# Side-chain replacements in a minibinder against a Roadblock/LAMTOR2 domain protein

The starting design is a 74-residue helical minibinder, and its target is a Roadblock/LAMTOR2 domain-containing protein from Gammaproteobacteria.

Target sequence: MSARVMPPELIAAFDEEIRRLHARVSGVIGCVLATTDGRRVSAVVDNEADPQRVSAMVGSIVALGETIGREVMIGRTQFVAVSAVDGTILLQRVPARRDLLVVGTLARRHTNLGILLHETGITAEAAARTFDAWLGHDQPPA

Starting binder sequence: NLDKIIKELKKQIKKYKNDPKKYTGLKKALELAENAKEEGEDDPPTDRLILITIEAAFGKDGEDILKKFKKIMQ

Backbone model:
Amino acid sequence: MSARVMPPELIAAFDEEIRRLHARVSGVIGCVLATTDGRRVSAVVDNEADPQRVSAMVGSIVALGETIGREVMIGRTQFVAVSAVDGTILLQRVPARRDLLVVGTLARRHTNLGILLHETGITAEAAARTFDAWLGHDQPPA
Amino acid sequence: NLDKIIKELKKQIKKYKNDPKKYTGLKKALELAENAKEEGEDDPPTDRLILITIEAAFGKDGEDILKKFKKIMQ
Repeated sequence: MSARVMPPELIAAFDEEIRRLHARVSGVIGCVLATTDGRRVSAVVDNEADPQRVSAMVGSIVALGETIGREVMIGRTQFVAVSAVDGTILLQRVPARRDLLVVGTLARRHTNLGILLHETGITAEAAARTFDAWLGHDQPPA
Repeated sequence: NLDKIIKELKKQIKKYKNDPKKYTGLKKALELAENAKEEGEDDPPTDRLILITIEAAFGKDGEDILKKFKKIMQ
């Protein structure tokens, strides 16, 4: 499912939230909003990384986190962090109806993980409100 | 599958023309399905988004309509 399937007003709202996350956190080099099956919905990536490939990998990592958590009986994935020599990627589920979406934040070395968790969480909650409002709160007056 | 989904959505929209919440939700689901067809995307994530959109509009009344669309999507 590409971004072009969703209505333009919904995509514009998601793009704004991703832009805000990118601007809000020093050291962030990219932000993605993807479906849990790895399709890009919105992305800002500062380096040469391919946003579609990153989105696909985000979906796979979250799916593996769910599988491992189920196998060892520790419940649902809250977030996944990959700490590499030169940076971190943080993945968080959007807490919207049916767990359709994931936010990914890519950050340079030395970016504080607690700050990434907090700020990515704020964006995930904002995306959830955006999606839920589009689903259920837009109806014509009676 | 998308052609069948679109046809059924148009049928359901006529049925629920006097129920604003269900009508609006079905119109949203139709927009998603038509965009998907234009983009050539008949895939499970798109089907899931359509189902979620219908479910949001129908709430507890949605069992029969969701079952119908799930059958089409198989």

Binder helix 2 lies along the target's N-terminal loop and reaches target Trp134. Helix 3 covers target Phe131, Trp134 and Leu135, along with the loops carrying Asp37 and Arg98. All structures and binding changes here are computed predictions, with no measurement to confirm them.

## Leu32→Val

With Leu32→Val in binder helix 2, the modelled interface improves. Leucine rests against target Pro7 and Trp134, whereas the shorter valine only grazes Val5 and Trp134. Elsewhere, binder Pro45 gains target Arg39 and binder Ala56 gains His137, while binder Thr53 loses Trp134. The smaller side chain may let the helices settle differently. This variant becomes the running best.

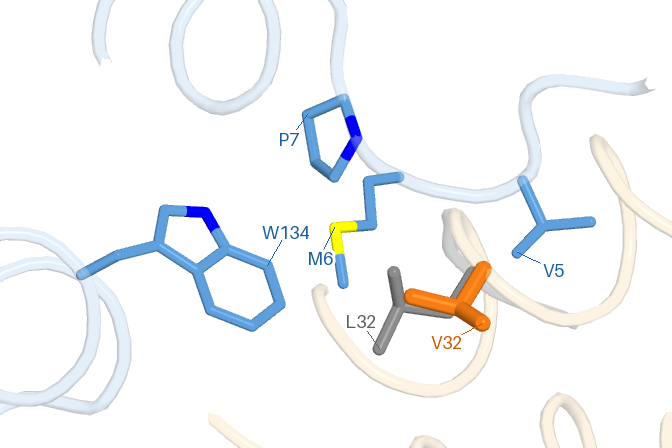
Leu32→Val near target Val5, Pro7 and Trp134, with the old side chain gray, the new one orange and target residues blue. Dashes in these pictures mark polar contacts in a single prediction; the text counts only contacts that most of the models share.

## Pro45→Ser

Pro45→Ser, early in helix 3, comes out behind in the prediction. Proline packs against target Asp37 and Arg39; serine contacts Met1 and hydrogen-bonds to Thr35 and Asp37. Like charges also draw close, binder Asp43 to target Asp37 and binder Lys70 to target Arg98, though these may not be the cause. Proline stays.

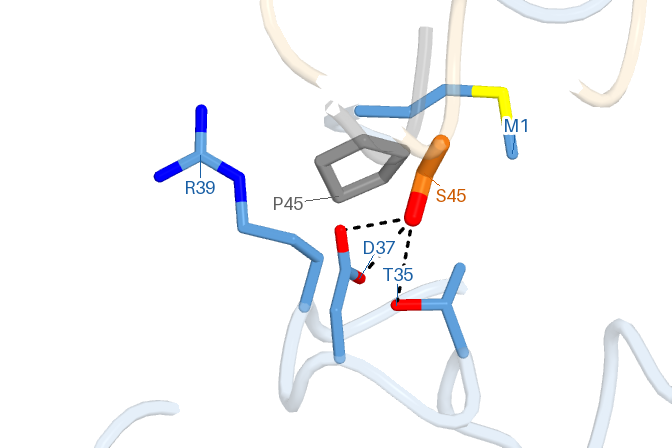
Pro45→Ser beside target Met1, Thr35, Asp37 and Arg39.

## Glu63→Lys

Glu63→Lys is predicted to be neutral. Neither side chain at this helix 4 position keeps a lasting contact with the target, which probably explains why reversing the charge matters so little. The running best is unchanged.

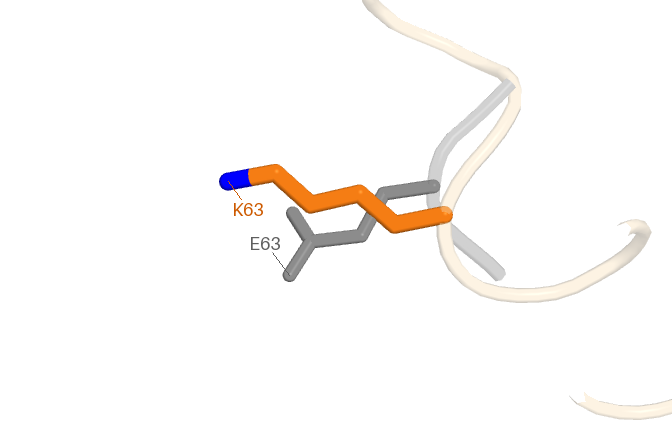
Glu63→Lys, with no target residue near enough to draw.

## Pro45→Ser and Thr46→Val

Pairing Pro45→Ser with Thr46→Val is predicted to be deleterious. Serine trades proline's packing on target Asp37 and Arg39 for hydrogen bonds to Asp37 and the Met1 backbone. Its helix 3 neighbour Thr46 only brushes target Val5 and Arg39, while valine leans on Met1. Binder Asp43 again approaches target Asp37, and binder Glu55 stops packing against Arg98. Neither replacement is kept.

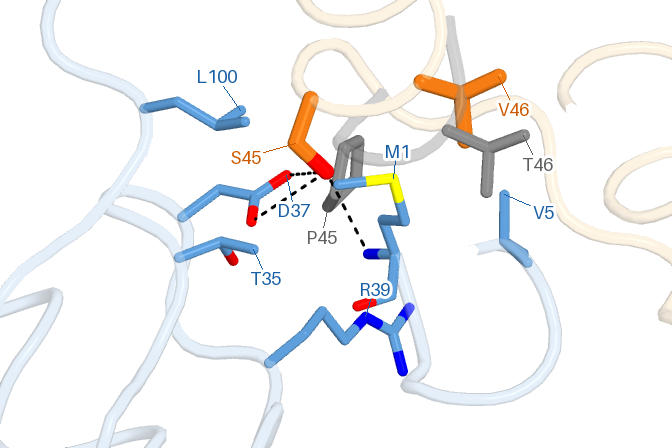
Pro45→Ser and Thr46→Val near target Met1, Val5, Thr35, Asp37 and Arg39.

## Thr46→Val

Thr46→Val alone comes out far behind in the prediction. Valine resembles threonine in shape but lacks the hydroxyl, and it too makes only glancing contact with target Val5. Binder Arg48 even gains a salt bridge to target Asp37, so the contacts do not explain the large setback. Threonine stays.

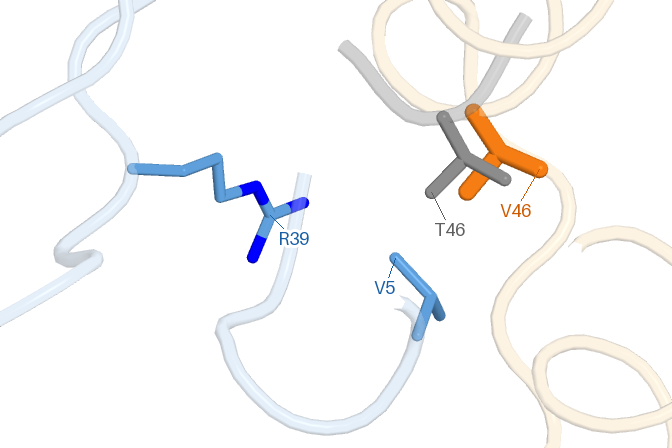
Thr46→Val near target Val5 and Arg39.

## Asn1→Met and Pro45→Ser

Under Asn1→Met with Pro45→Ser, the modelled interface deteriorates. Binder position 1 has no stable contact before or after. Serine again hydrogen-bonds to target Thr35 and Asp37 and gives up proline's contact with Arg39. The result resembles that of serine alone, and the pair is dropped.

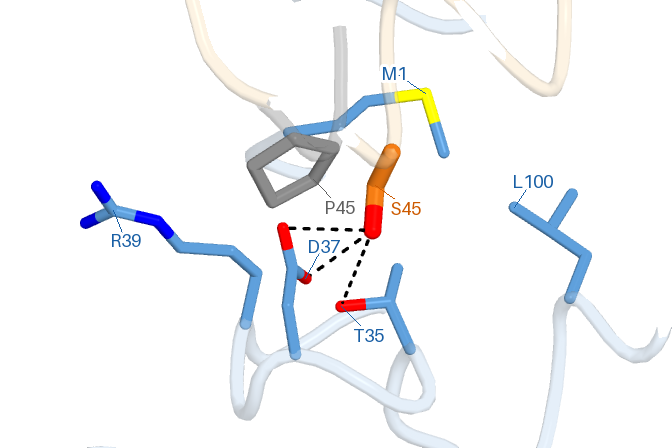
Pro45→Ser beside target Met1, Thr35, Asp37 and Arg39.

## Glu38→Pro and Pro45→Ser

Glu38→Pro with Pro45→Ser is predicted to be advantageous. Position 38, late in helix 2, stays clear of the target as either residue. Serine hydrogen-bonds to target Thr35 and Asp37 and this time retains the packing against Arg39, which binder Asp43 joins. Helix 2 shifts its contacts: Val32 reaches target Pro7, Asn35 moves its hydrogen bond from the Val5 backbone to that of Met6, and Ala36 leaves Val5.

Since serine alone falls behind, Pro38 appears to make the difference, perhaps by reshaping the end of the helix, though it is not tested separately. Both replacements enter the running best.

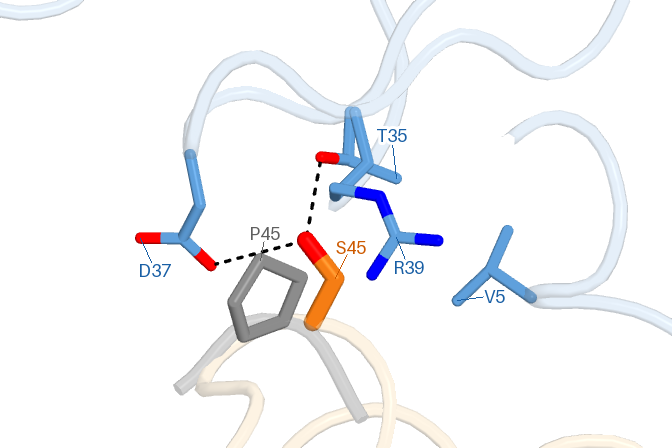
Pro45→Ser near target Val5, Thr35, Asp37 and Arg39.

## Lys28→Tyr

Lys28→Tyr in helix 2 is predicted to be severely damaging. Lysine lies against target Trp134 and hydrogen-bonds to its backbone. The tyrosine variant has no reliable placement on the target, so its contacts are unknown. A rigid ring may be unable to copy that combination of slender packing and a flexible donor tip. Lysine stays.

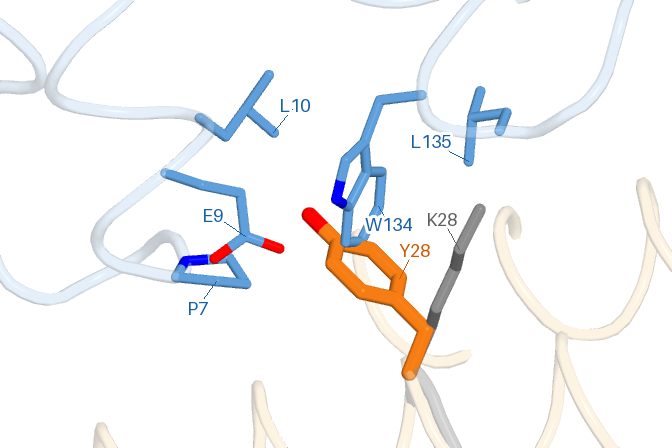
Lys28→Tyr laid onto the earlier design's pose, near target Pro7, Glu9, Trp134 and Leu135.

## Lys28→Ala and Ala56→Leu

Lys28→Ala with Ala56→Leu comes out far behind in the prediction, and the binding arrangement becomes uncertain. Alanine cannot supply lysine's hydrogen bond to target Trp134. In helix 3, leucine may crowd the spot where Ala56 meets target Leu135 and His137. Either could be responsible, and both are discarded.

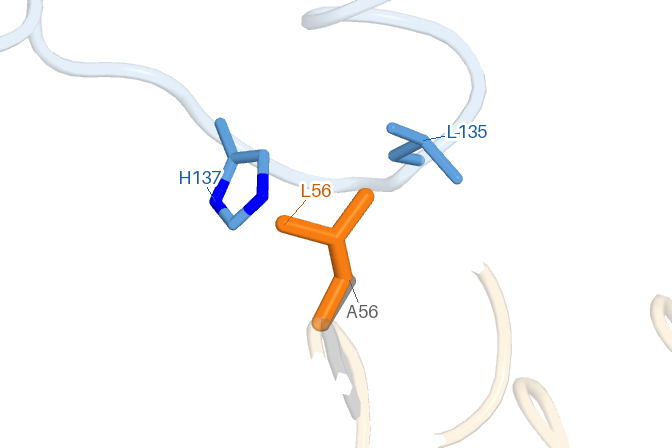
Ala56→Leu laid onto the earlier design's pose, beside target Leu135 and His137.

## Ile52→Gly and Thr53→Ser

With Ile52→Gly and Thr53→Ser, the modelled interface deteriorates sharply, leaving no dependable docked structure. In the running best, Ile52 nestles among target Arg98, Leu100, Phe131 and Leu135, and Thr53 touches Trp134 and Leu135. The pair strips nonpolar surface from helix 3, and glycine may also loosen the helix, but their effects cannot be separated. Neither is kept.

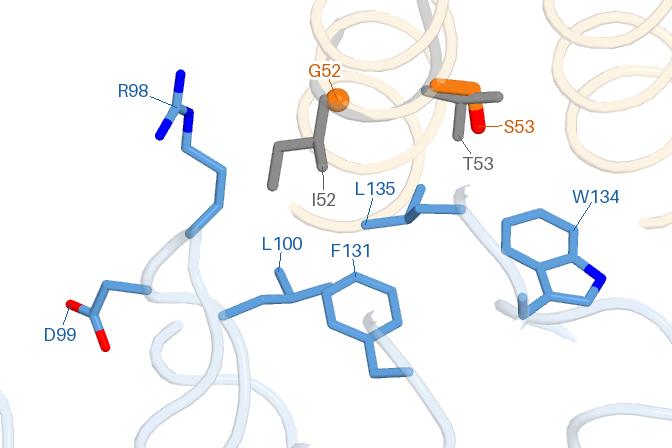
Ile52→Gly and Thr53→Ser laid onto the earlier design's pose, facing target Arg98, Leu100, Phe131, Trp134 and Leu135.

## Glu63→Lys on the current design

Glu63→Lys is again predicted to be tolerated, leaving the comparison about level. Both residues remain out of steady contact with the target, and the running best retains glutamate.

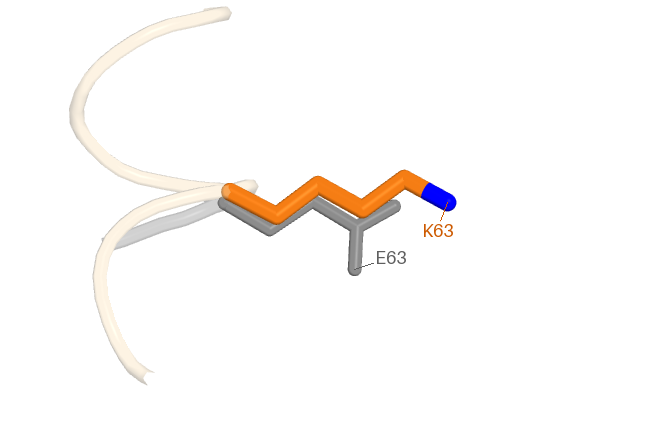
Glu63→Lys, too far from the target for any of its residues to appear.

## Glu55→Tyr

Glu55→Tyr in helix 3 is predicted to be strongly deleterious. Glutamate lies along target Arg98 and forms a salt bridge with it. Tyrosine removes the charge and adds bulk, either of which may explain why the variant finds no convincing position on the target. Glutamate stays.

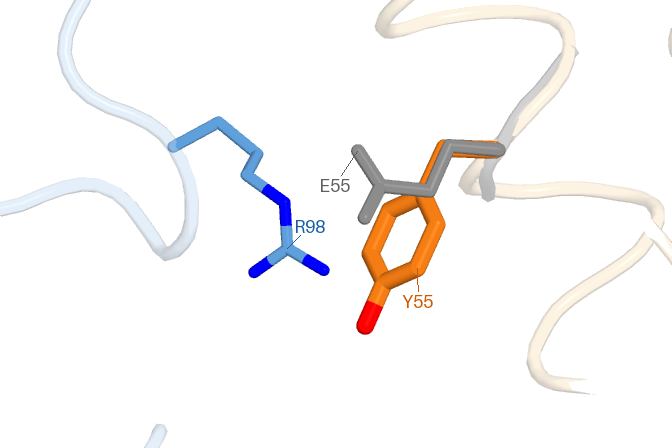
Glu55→Tyr laid onto the earlier design's pose, next to target Arg98.

## Thr53→Val

Thr53→Val comes out behind in the prediction. Valine touches target Trp134 and Leu135 just as threonine does, and binder Val32 gains Trp134. These contacts offer no explanation, though they show that a more hydrophobic residue is not automatically favored here. The replacement is dropped.

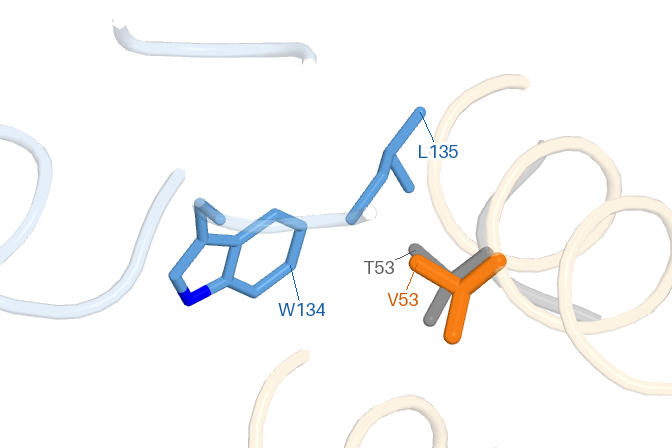
Thr53→Val against target Trp134 and Leu135.

## Glu31→Leu and Ile52→Val

Together, Glu31→Leu and Ile52→Val are predicted to be highly damaging. In helix 2, leucine keeps glutamate's contact with target Pro7 and removes a like-charge approach to Glu9. Val52 keeps isoleucine's partners and adds target Arg97. However, binder Arg48 loses its hydrogen bond to the target Asp99 backbone, binder Leu49 loses Leu100, and binder Thr53 loses Trp134. The shorter valine may seat helix 3 less well, but neither replacement is isolated. The running best stands.

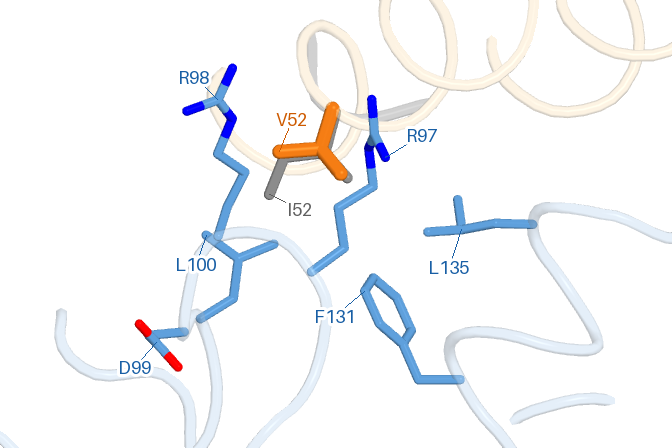
Ile52→Val among target Arg97, Arg98, Leu100, Phe131 and Leu135.

## Asn35→Gly and Thr46→Val

Asn35→Gly with Thr46→Val is predicted to be beneficial. Asparagine in helix 2 hydrogen-bonds to the target Met6 backbone; glycine instead makes a backbone-to-backbone hydrogen bond with Arg4. Val46 packs against target Val5, which threonine only skims.

Removing the side chain at 35 may let the target's N-terminal loop lie closer and give valine a partner. Valine's earlier setbacks come in designs lacking both Gly35 and Pro38, so its value seems to depend on its surroundings, and neither replacement earns sole credit. Both join the running best.

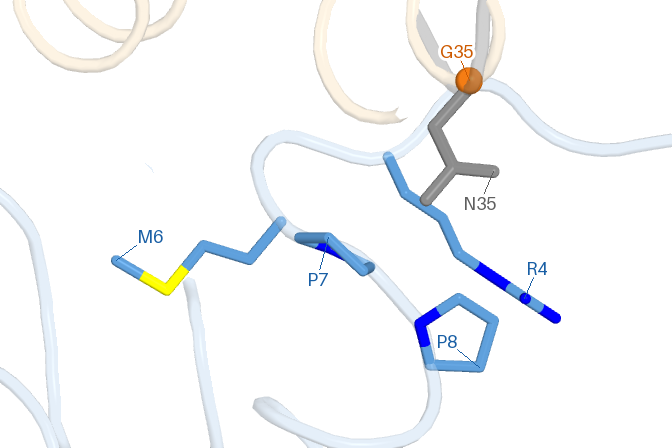
Asn35→Gly alongside target Arg4, Met6, Pro7 and Pro8.

## Val46→Met

Val46→Met is predicted to be neutral. The longer methionine keeps valine's contact with target Val5 and extends to Ala3 and Arg4. Wider contact with a probably flexible loop brings no clear gain, and valine stays.

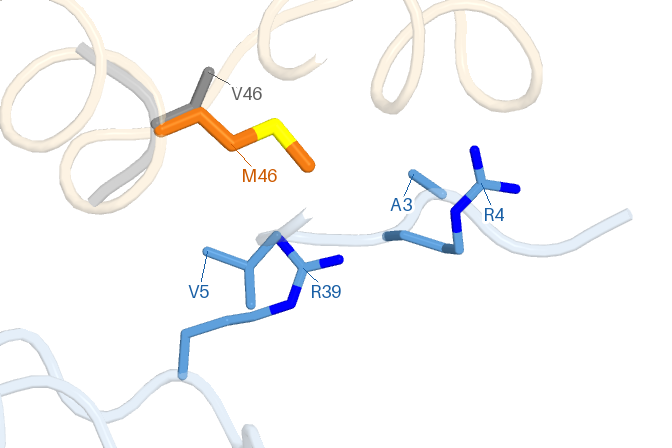
Val46→Met near target Ala3, Arg4, Val5 and Arg39.

## Glu55→Gln

After Glu55→Gln, the modelled interface deteriorates. Glutamine is similar in size to glutamate but uncharged; it loses the salt bridge to target Arg98 and hardly touches that residue. Together with the tyrosine result, this suggests that the negative charge matters. Glutamate is retained.

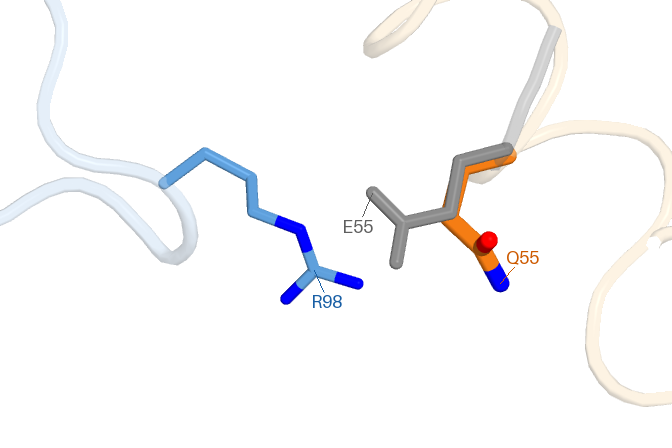
Glu55→Gln next to target Arg98.

## The resulting design

The overall best carries Leu32→Val, Asn35→Gly, Glu38→Pro, Pro45→Ser and Thr46→Val. It comes out far ahead of the starting design in the prediction, with a confidently modelled interface.

Final binder sequence: NLDKIIKELKKQIKKYKNDPKKYTGLKKALEVAEGAKPEGEDDPSVDRLILITIEAAFGKDGEDILKKFKKIMQ

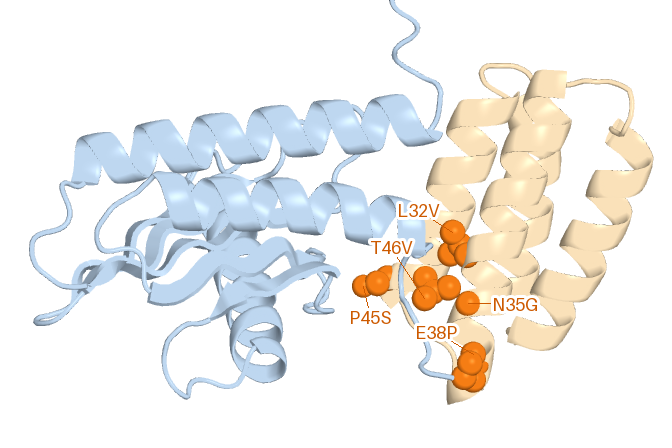
The whole final complex, with the target pale blue, the binder pale orange and side chains that differ from the start as orange spheres.

## What this target wants from a binder

The predictions favor a nonpolar centre on helix 3, with binder Leu49 and Ile52 covering target Leu100 and Phe131, and Thr53 and Ala56 meeting Trp134 and Leu135. Around it, they favor Lys28 reaching the target Trp134 backbone and a negative charge at 55 facing Arg98. Binder Asp43 and Arg48 add modelled salt bridges to target Arg39 and Asp37, though neither is varied.

Along the target's N-terminal segment, the predictions favor compact binder residues: valine at 32, and glycine at 35 accompanied by valine or methionine at 46. Serine at 45, hydrogen-bonded to target Thr35, is favored only in company with Pro38.

They argue against aromatic rings at 28 or 55, loss of the charge at 55, and valine at 53. Shrinking Ile52 or enlarging Ala56 also looks risky, although those changes appear only in pairs.